Student: An arginine projects from a helix of this target, the GatB/YqeY domain-containing protein from Bacillota, amid leucines and alanines.

The target sequence is: MGLRERLDEDLKAALRAKDQRRLAVIRGVKAAILAEETKGTRTSLDDDGIVGVLSKEIKQRRDAIPDFRRGNRPDLVEQAEAEIAILEEYLPAPLSPAELEALVEEAVAETGASGPRDMGKVMGWLRPRTRGRADGKAVADLVKARLGG

The starting minibinder is: ELYILLMEGVYDRYAGPNASIKDTKMALRMLPYIYKDIEEEEKGTPEYKEYTKFAKKLMKETQKKLEKKKAAQ

Here is the predicted structure of the unmutated complex.
């Protein structure tokens, strides 16, 4: 079962269970998916694209938490953390630093990359294998360091 | 039922009281796509009239919000 179908089923289940938080989170994700799908192309997002939407939703909430803490708003911190937990149910397991480094070495070997001009090849190979599991900047930084960048 | 929930999600997220002009314009792009899906998949069903009426209501309300936000700019 794909992520789109899983989100649809979970939305119906949240409605029947009257789980308002889960309902709101999943509705927001589906709205964000549609927003991506209306950006000048008519191509439906595959699971990789949906993972990208989920990752952005998580990042936005994580980035807001320090401000909520400085503003003495533990209620908003709790809400953000609960919403992140729901979103994370749909993501693959995160890569450890060692797993990411190994994957970067594999990417270099598989693409035949030898220098910084090959970064695009390496990143293209890595994207489907790291999306939702590692920070994109961290991946890019490791690849850049590995290729002598 | 999923169409109603999706349309509510779009409106709440992109056309809410604190939404930017950019987001409100995004909602006006998105709602017609949902309407088109309803036309293709639900025409002839008992739910069709309810779904299309709700879509048209939200598009009208979103347009009204956009004009109000532009006037305040």
């Amino acid at each position: 079962m794909g992520l789109r179908e899983r989100l649809d089923e979970d939305l119906k289940a949240a409605l029947r269970a009257k789980d308002q938080r889960r309902l709101a989170v999943i509705r927001g994700v589906k709205a964000a998916i549609l927003a991506e799908e209306t950006k000048g192309t008519r191509t439906s997002l595959d699971d990789d694209g949906i993972v990208g939407v989920l990752s952005k939703e998580i990042k936005q909430r994580r980035d807001a938490i320090p401000d909520f803490r400085r503003g003495n708003r533990p209620d908003l911190v709790e809400q953000a953390e609960a919403e992140i937990a729901i979103l994370e149910e749909y993501l693959p397991a995160p890569l450890s630093p060692a797993e990411l480094e190994a994957l970067v070495e594999e990417a270099v070997a598989e693409t035949g990359a030898s220098g910084p001009r090959d970064m695009g090849k390496v990143m293209g190979w890595l994207r489907p294998r790291t999306r939702g599991r590692a920070d994109g900047k961290a991946v890019a930084d490791l690849v850049k360091a590995r290729l002598g960048g | 039922e999923l169409y109603i929930l999706l349309m509510e999600g779009v409106y709440d997220r992109y056309a809410g009281p604190n939404a930017s002009i950019k987001d409100t314009k995004m909602a006006l792009r998105m709602l017609p796509y949902i309407y088109k899906d309803i036309e293709e998949e639900e025409k002839g069903t008992p739910e069709y009239k309810e779904y299309t009426k709700f879509a048209k209501k939200l598009m009208k309300e979103t347009q009204k919000k956009l004009e109000k936000k532009k006037a305040a700019q």

How do they meet?

Tutor: The binder's first helix lies across that arginine, the target's Arg27, and its second covers the target's Leu34, Ala35 and Thr38. All structures and binding effects here are computed, not measured. Each variant changes the template, meaning the best binder so far.

Student: Binder Leu2 touches the target's Asp8, Leu11 and Lys12, and Leu5 its Leu11, Leu23 and Arg27. Would changing leucine 2 to glutamine and leucine 5 to valine be expected to raise or lower binding?

Tutor: Lower it sharply, most likely. No reliable complex emerges. Lost hydrophobic packing may be responsible, but the two changes cannot be separated.

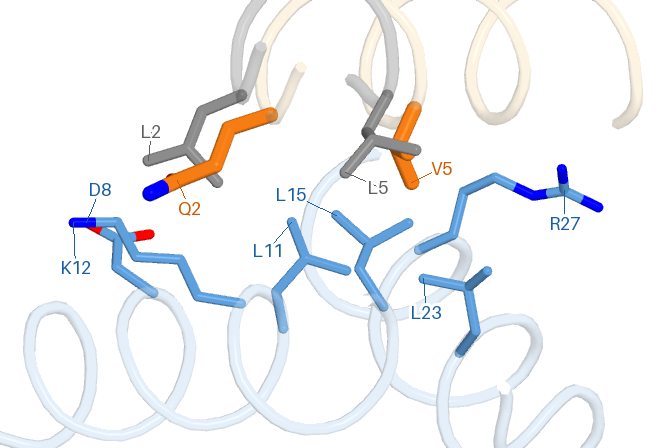
Leucine 2 to glutamine and leucine 5 to valine near the target's Leu11 and Arg27, with old side chains gray, new ones orange and target residues blue. Here and below, any dashes link polar atoms that lie close in one sampled model; the text counts only contacts that most of the models share.

Student: Binder Met30 rests on the target's Leu34 and Ala35, while Pro32 has no lasting contact. Is the binder improved by methionine 30 to leucine with proline 32 to arginine?

Tutor: It appears so in the prediction, and this becomes the template. Leu30 keeps both contacts, and Arg32 makes no stable ones. Leucine may fit more snugly, or removing proline may steady the helix.

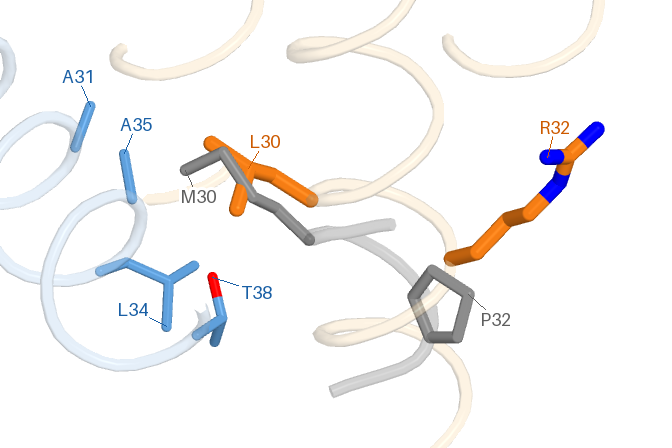
Methionine 30 to leucine and proline 32 to arginine, with the target's Leu34 and Ala35.

Student: Binder Leu2 now touches just the target's Lys12. Can you tell me whether leucine 2 to phenylalanine improves or worsens binding?

Tutor: Neither; it looks neutral in the model, so leucine stays. The ring adds the target's Leu11, but binder Leu5 loses the target's Leu15, perhaps an even trade.

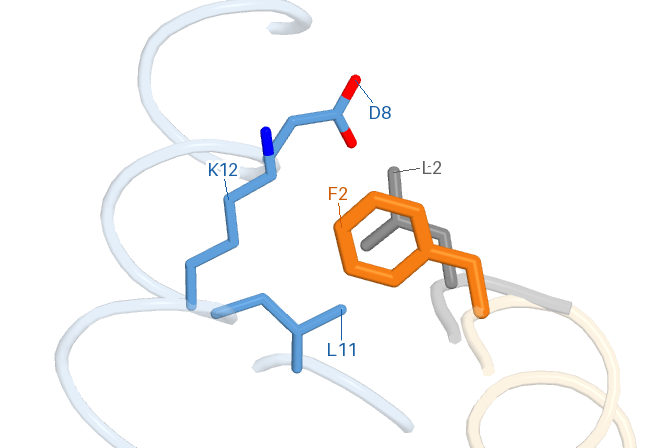
Leucine 2 to phenylalanine beside the target's Leu11 and Lys12.

Student: Binder Leu30 covers the target's Leu34 and Ala35. Binder Tyr33 touches its Leu34, Thr38 and Arg42, hydrogen-bonding to the last. Does leucine 30 to glycine with tyrosine 33 to arginine make the association less stable?

Tutor: Yes, it is predicted to. Gly30 only grazes the target, and Arg33 keeps Leu34 and Thr38 but loses Arg42. A packing gap or repulsion between arginines could each contribute.

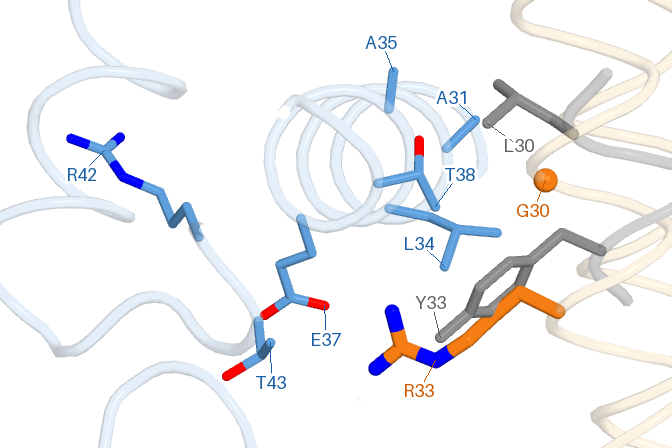
Leucine 30 to glycine and tyrosine 33 to arginine near the target's Leu34, Thr38 and Arg42.

Student: Binder Asp12 forms a salt bridge with the target's Arg27, and binder Arg29 packs against and hydrogen-bonds to its Thr38. Would aspartate 12 to asparagine with arginine 29 to tyrosine raise or lower binding?

Tutor: Lower it greatly, the prediction says. Uncharged Asn12 hardly reaches Arg27, and Tyr29 touches Thr38 without hydrogen bonds. The lost charge pair is a plausible cause, though not isolated.

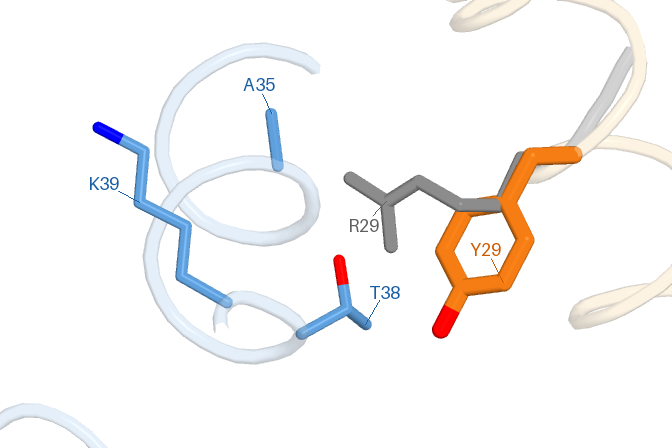
Arginine 29 to tyrosine beside the target's Thr38 and Lys39.

Student: Binder Gly9 brushes the target's Arg27 and Ala31, and Met26 lies against its Ala35. Is the binder improved by glycine 9 to tyrosine with methionine 26 to isoleucine?

Tutor: It appears not; predicted binding is far worse, with no dependable binding geometry. A ring may not fit where glycine lets the helices approach closely, though isoleucine could share the blame.

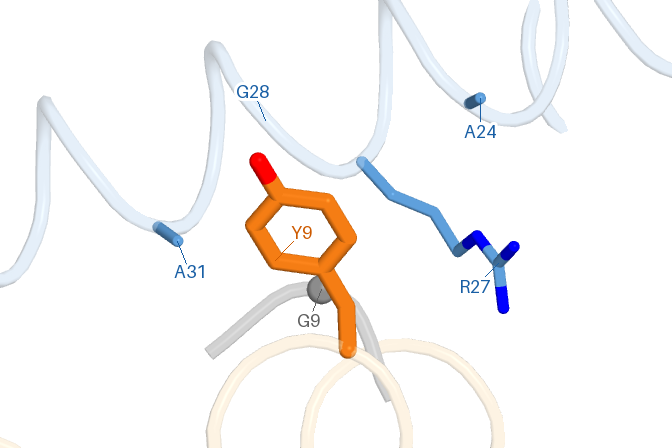
Glycine 9 to tyrosine facing the target's Arg27, Gly28 and Ala31.

Student: Binder Leu6 leans on the target's Lys30. Does leucine 6 to phenylalanine improve or worsen binding?

Tutor: Worsens it, in the model. Phe6 keeps Lys30 and adds the target's Leu34, but binder Tyr33 loses both Leu34 and its hydrogen bond to the target's Arg42. The ring may crowd its neighbors.

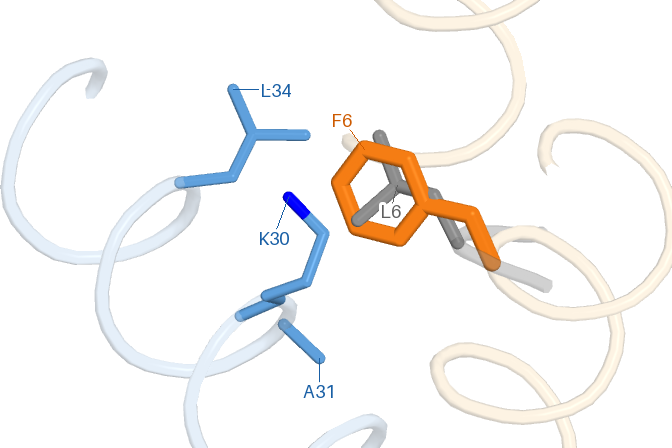
Leucine 6 to phenylalanine near the target's Lys30 and Leu34.

Student: Binder Tyr33 spans the target's Leu34, Thr38 and Arg42. Does tyrosine 33 to proline make the association less stable?

Tutor: Yes, much less stable by prediction. Pro33 holds no steady contact. Proline lacks the backbone hydrogen that a helix needs, so it probably distorts the second helix as well as shedding packing.

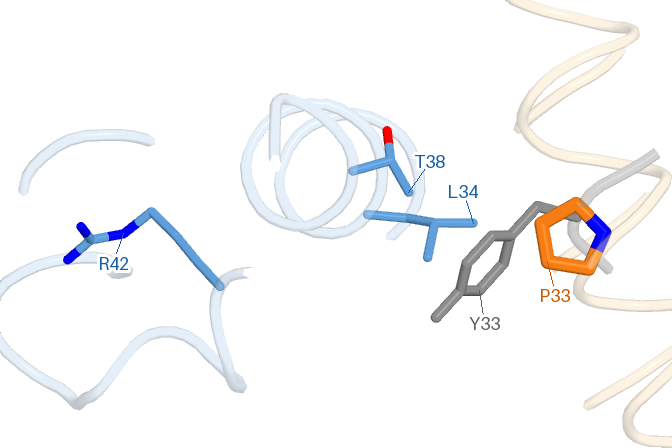
Tyrosine 33 to proline near the target's Leu34, Thr38 and Arg42.

Student: Binder Leu5 touches the target's Leu11, Leu15 and Arg27, and Arg29 bonds to its Thr38. Would leucine 5 to glutamine with arginine 29 to glutamine be expected to raise or lower binding?

Tutor: Neither; binding would likely stay about level, and the template stands. Gln5 keeps all three contacts and adds a hydrogen bond to Arg27, while Gln29 lets go of Thr38. These may cancel, or both may matter little.

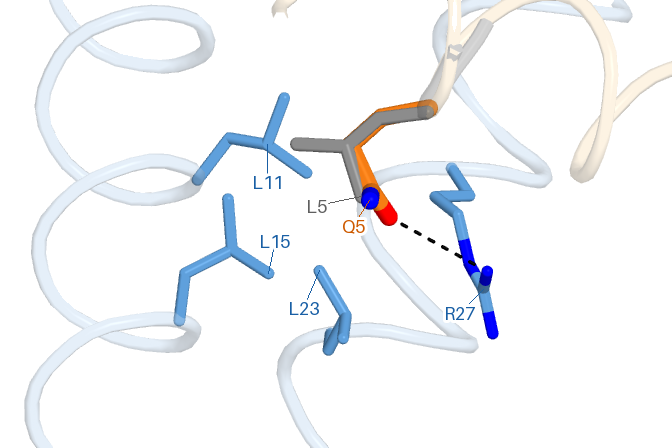
Leucine 5 to glutamine among the target's Leu11, Leu15 and Arg27.

Student: Back at binder Leu6, against the target's Lys30, is the binder improved by leucine 6 to isoleucine?

Tutor: It appears not; modelled binding worsens. Ile6 still touches Lys30, so the contacts don't explain it. With phenylalanine also losing, leucine's particular shape may matter.

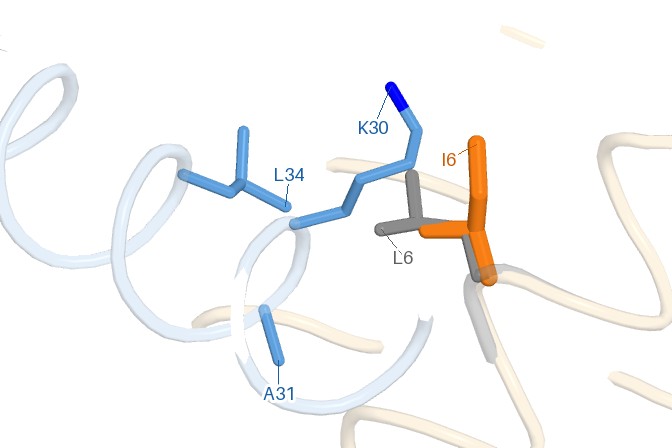
Leucine 6 to isoleucine beside the target's Lys30.

Student: Binder Met26 meets the target's Ala35, and Arg29 its Thr38. Can you tell me whether methionine 26 to arginine with arginine 29 to methionine improves or worsens binding?

Tutor: Neither; the prediction looks neutral, so the pair is not kept. Arg26 skims the target's Ala35 and Lys39, and Met29 skims Thr38. Again, Arg29's hydrogen bonds seem dispensable.

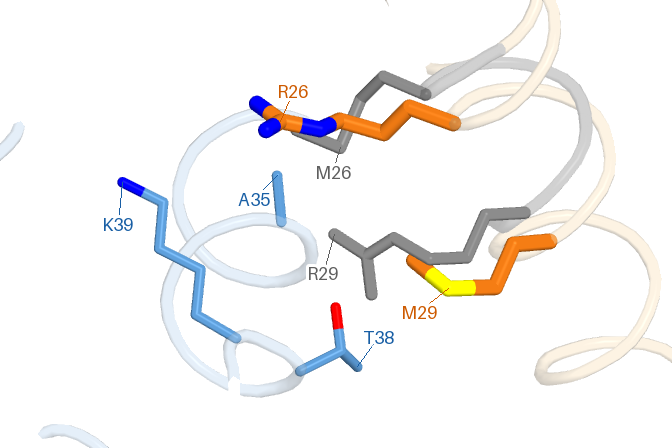
Methionine 26 to arginine and arginine 29 to methionine near the target's Ala35, Thr38 and Lys39.

Student: With binder Arg29 on the target's Thr38 and Leu30 on its Leu34 and Ala35, does arginine 29 to leucine plus leucine 30 to glycine make the association less stable?

Tutor: Yes, the computed loss is large, leaving no trustworthy complex. Both variants with Gly30 fare poorly, while position 29 sometimes tolerates replacement. That points toward glycine, which removes packing and loosens helices, without proving it.

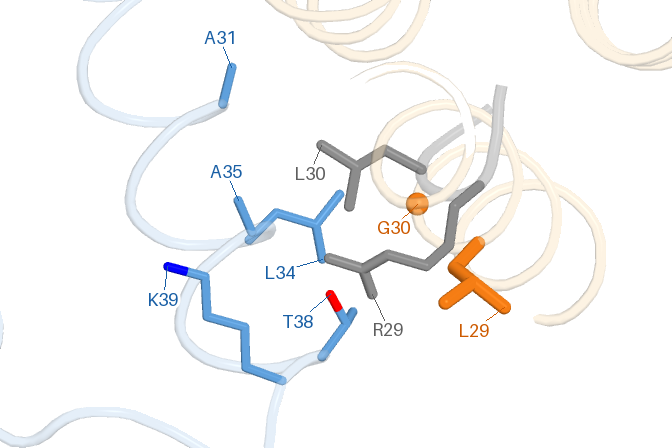
Arginine 29 to leucine and leucine 30 to glycine near the target's Leu34, Ala35 and Thr38.

Student: Binder Arg13 makes a salt bridge with the target's Glu57 and a hydrogen bond to its Gln60. Would arginine 13 to lysine be expected to raise or lower binding?

Tutor: Raise it, most likely, and this becomes the template. Lys13 gives up Gln60, keeps the salt bridge, and settles against the target's Gly28 and Ala32. Its slimmer tip may suit the surface these small residues form.

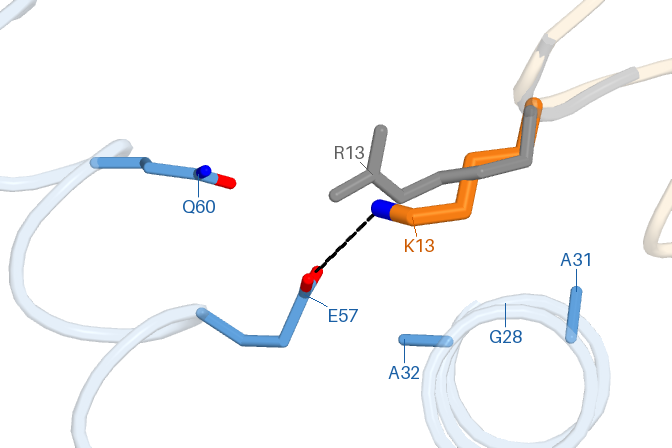
Arginine 13 to lysine near the target's Gly28, Ala32 and Glu57.

Student: Binder Tyr33 still touches the target's Leu34, Thr38 and Arg42, while Lys53, in the third helix, has no regular target partner. Is the binder improved by tyrosine 33 to isoleucine with lysine 53 to alanine?

Tutor: The prediction suggests so, and both changes carry forward. Ile33 touches only Thr38, Ala53 stays clear, and binder Asp37 gains a salt bridge to Arg42. Removing the ring may free that arginine, though alanine could help by favoring the helix.

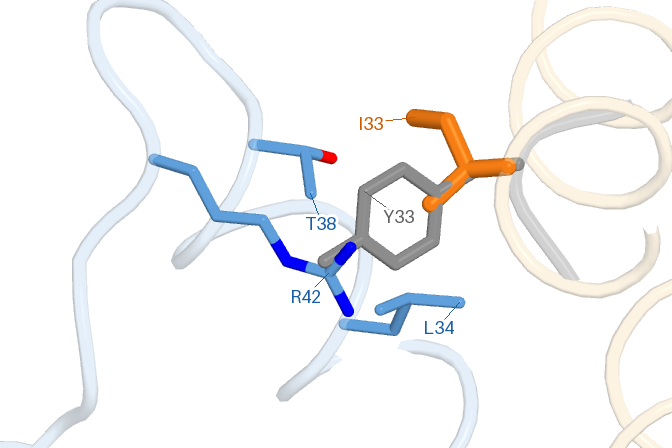
Tyrosine 33 to isoleucine near the target's Thr38 and Arg42.

Student: Binder Glu1 just brushes the target's Lys12 and Leu15, and Tyr3 has no consistent contact. Does glutamate 1 to serine with tyrosine 3 to proline improve or worsen binding?

Tutor: Neither; it looks neutral as modelled, and the template stays. Neither new residue engages the target steadily. Proline is probably tolerated because it sits at the start of a helix.

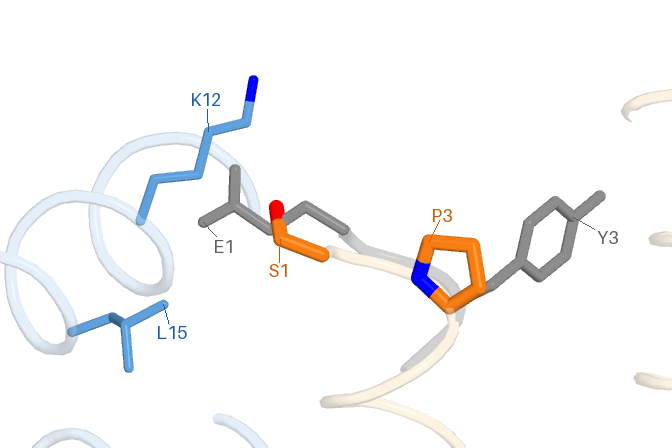
Glutamate 1 to serine and tyrosine 3 to proline, with the target's Lys12 and Leu15.

Student: Binder Gly9 lies close to the target's Arg27 and Ala31, and Asp12 pairs with Arg27. Does glycine 9 to valine with aspartate 12 to phenylalanine make the association less stable?

Tutor: Yes, far less stable in the prediction, with no convincing complex. Crowding at 9 or lost charge at 12 could each explain it, and both echo earlier variants.

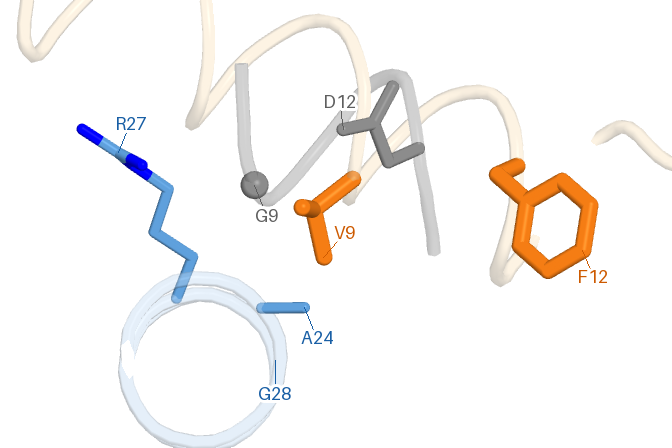
Glycine 9 to valine and aspartate 12 to phenylalanine near the target's Arg27 and Gly28.

Student: Which design comes out best?

Tutor: The one with Lys13, Leu30, Arg32, Ile33 and Ala53. It is predicted to bind far better than the start, with a confidently modelled interface.

Its sequence is: ELYILLMEGVYDKYAGPNASIKDTKMALRLLRIIYKDIEEEEKGTPEYKEYTAFAKKLMKETQKKLEKKKAAQ

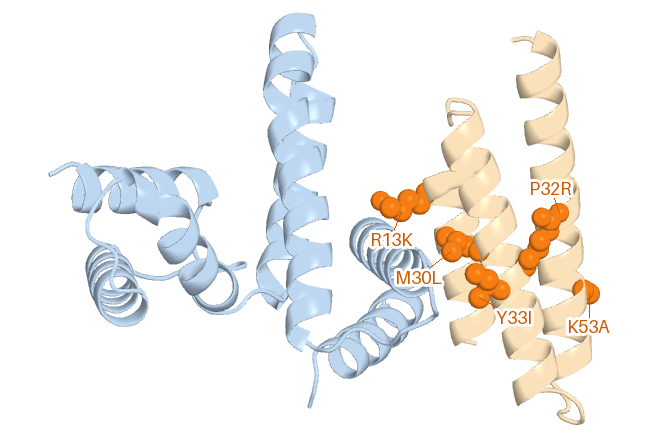
The final complex, with the target pale blue, the binder pale orange and the side chains that differ from the start as orange spheres.

Student: So what does this target want from a binder?

Tutor: The predictions favor hydrophobic packing flanked by complementary charges. In the first helix, that means Glu8 and Asp12 pairing with the target's Arg27, Lys13 reaching its Glu57, Leu6 on its Lys30, and tiny Gly9 beside Val10 and Tyr14, which cover its Ala31. Binder positions 2 and 5 suit leucine, with some latitude.

In the second helix, they favor Leu30 and Ile34 on the target's Leu34, Ile33 on its Thr38, and Asp37 opposite its Arg42. Binder positions 1, 3, 26 and 29 look more forgiving.

They disfavor phenylalanine or isoleucine at binder position 6 and proline at 33. On evidence from paired changes only, they also warn against bulk at 9, losing the charge at 12, and glycine at 30.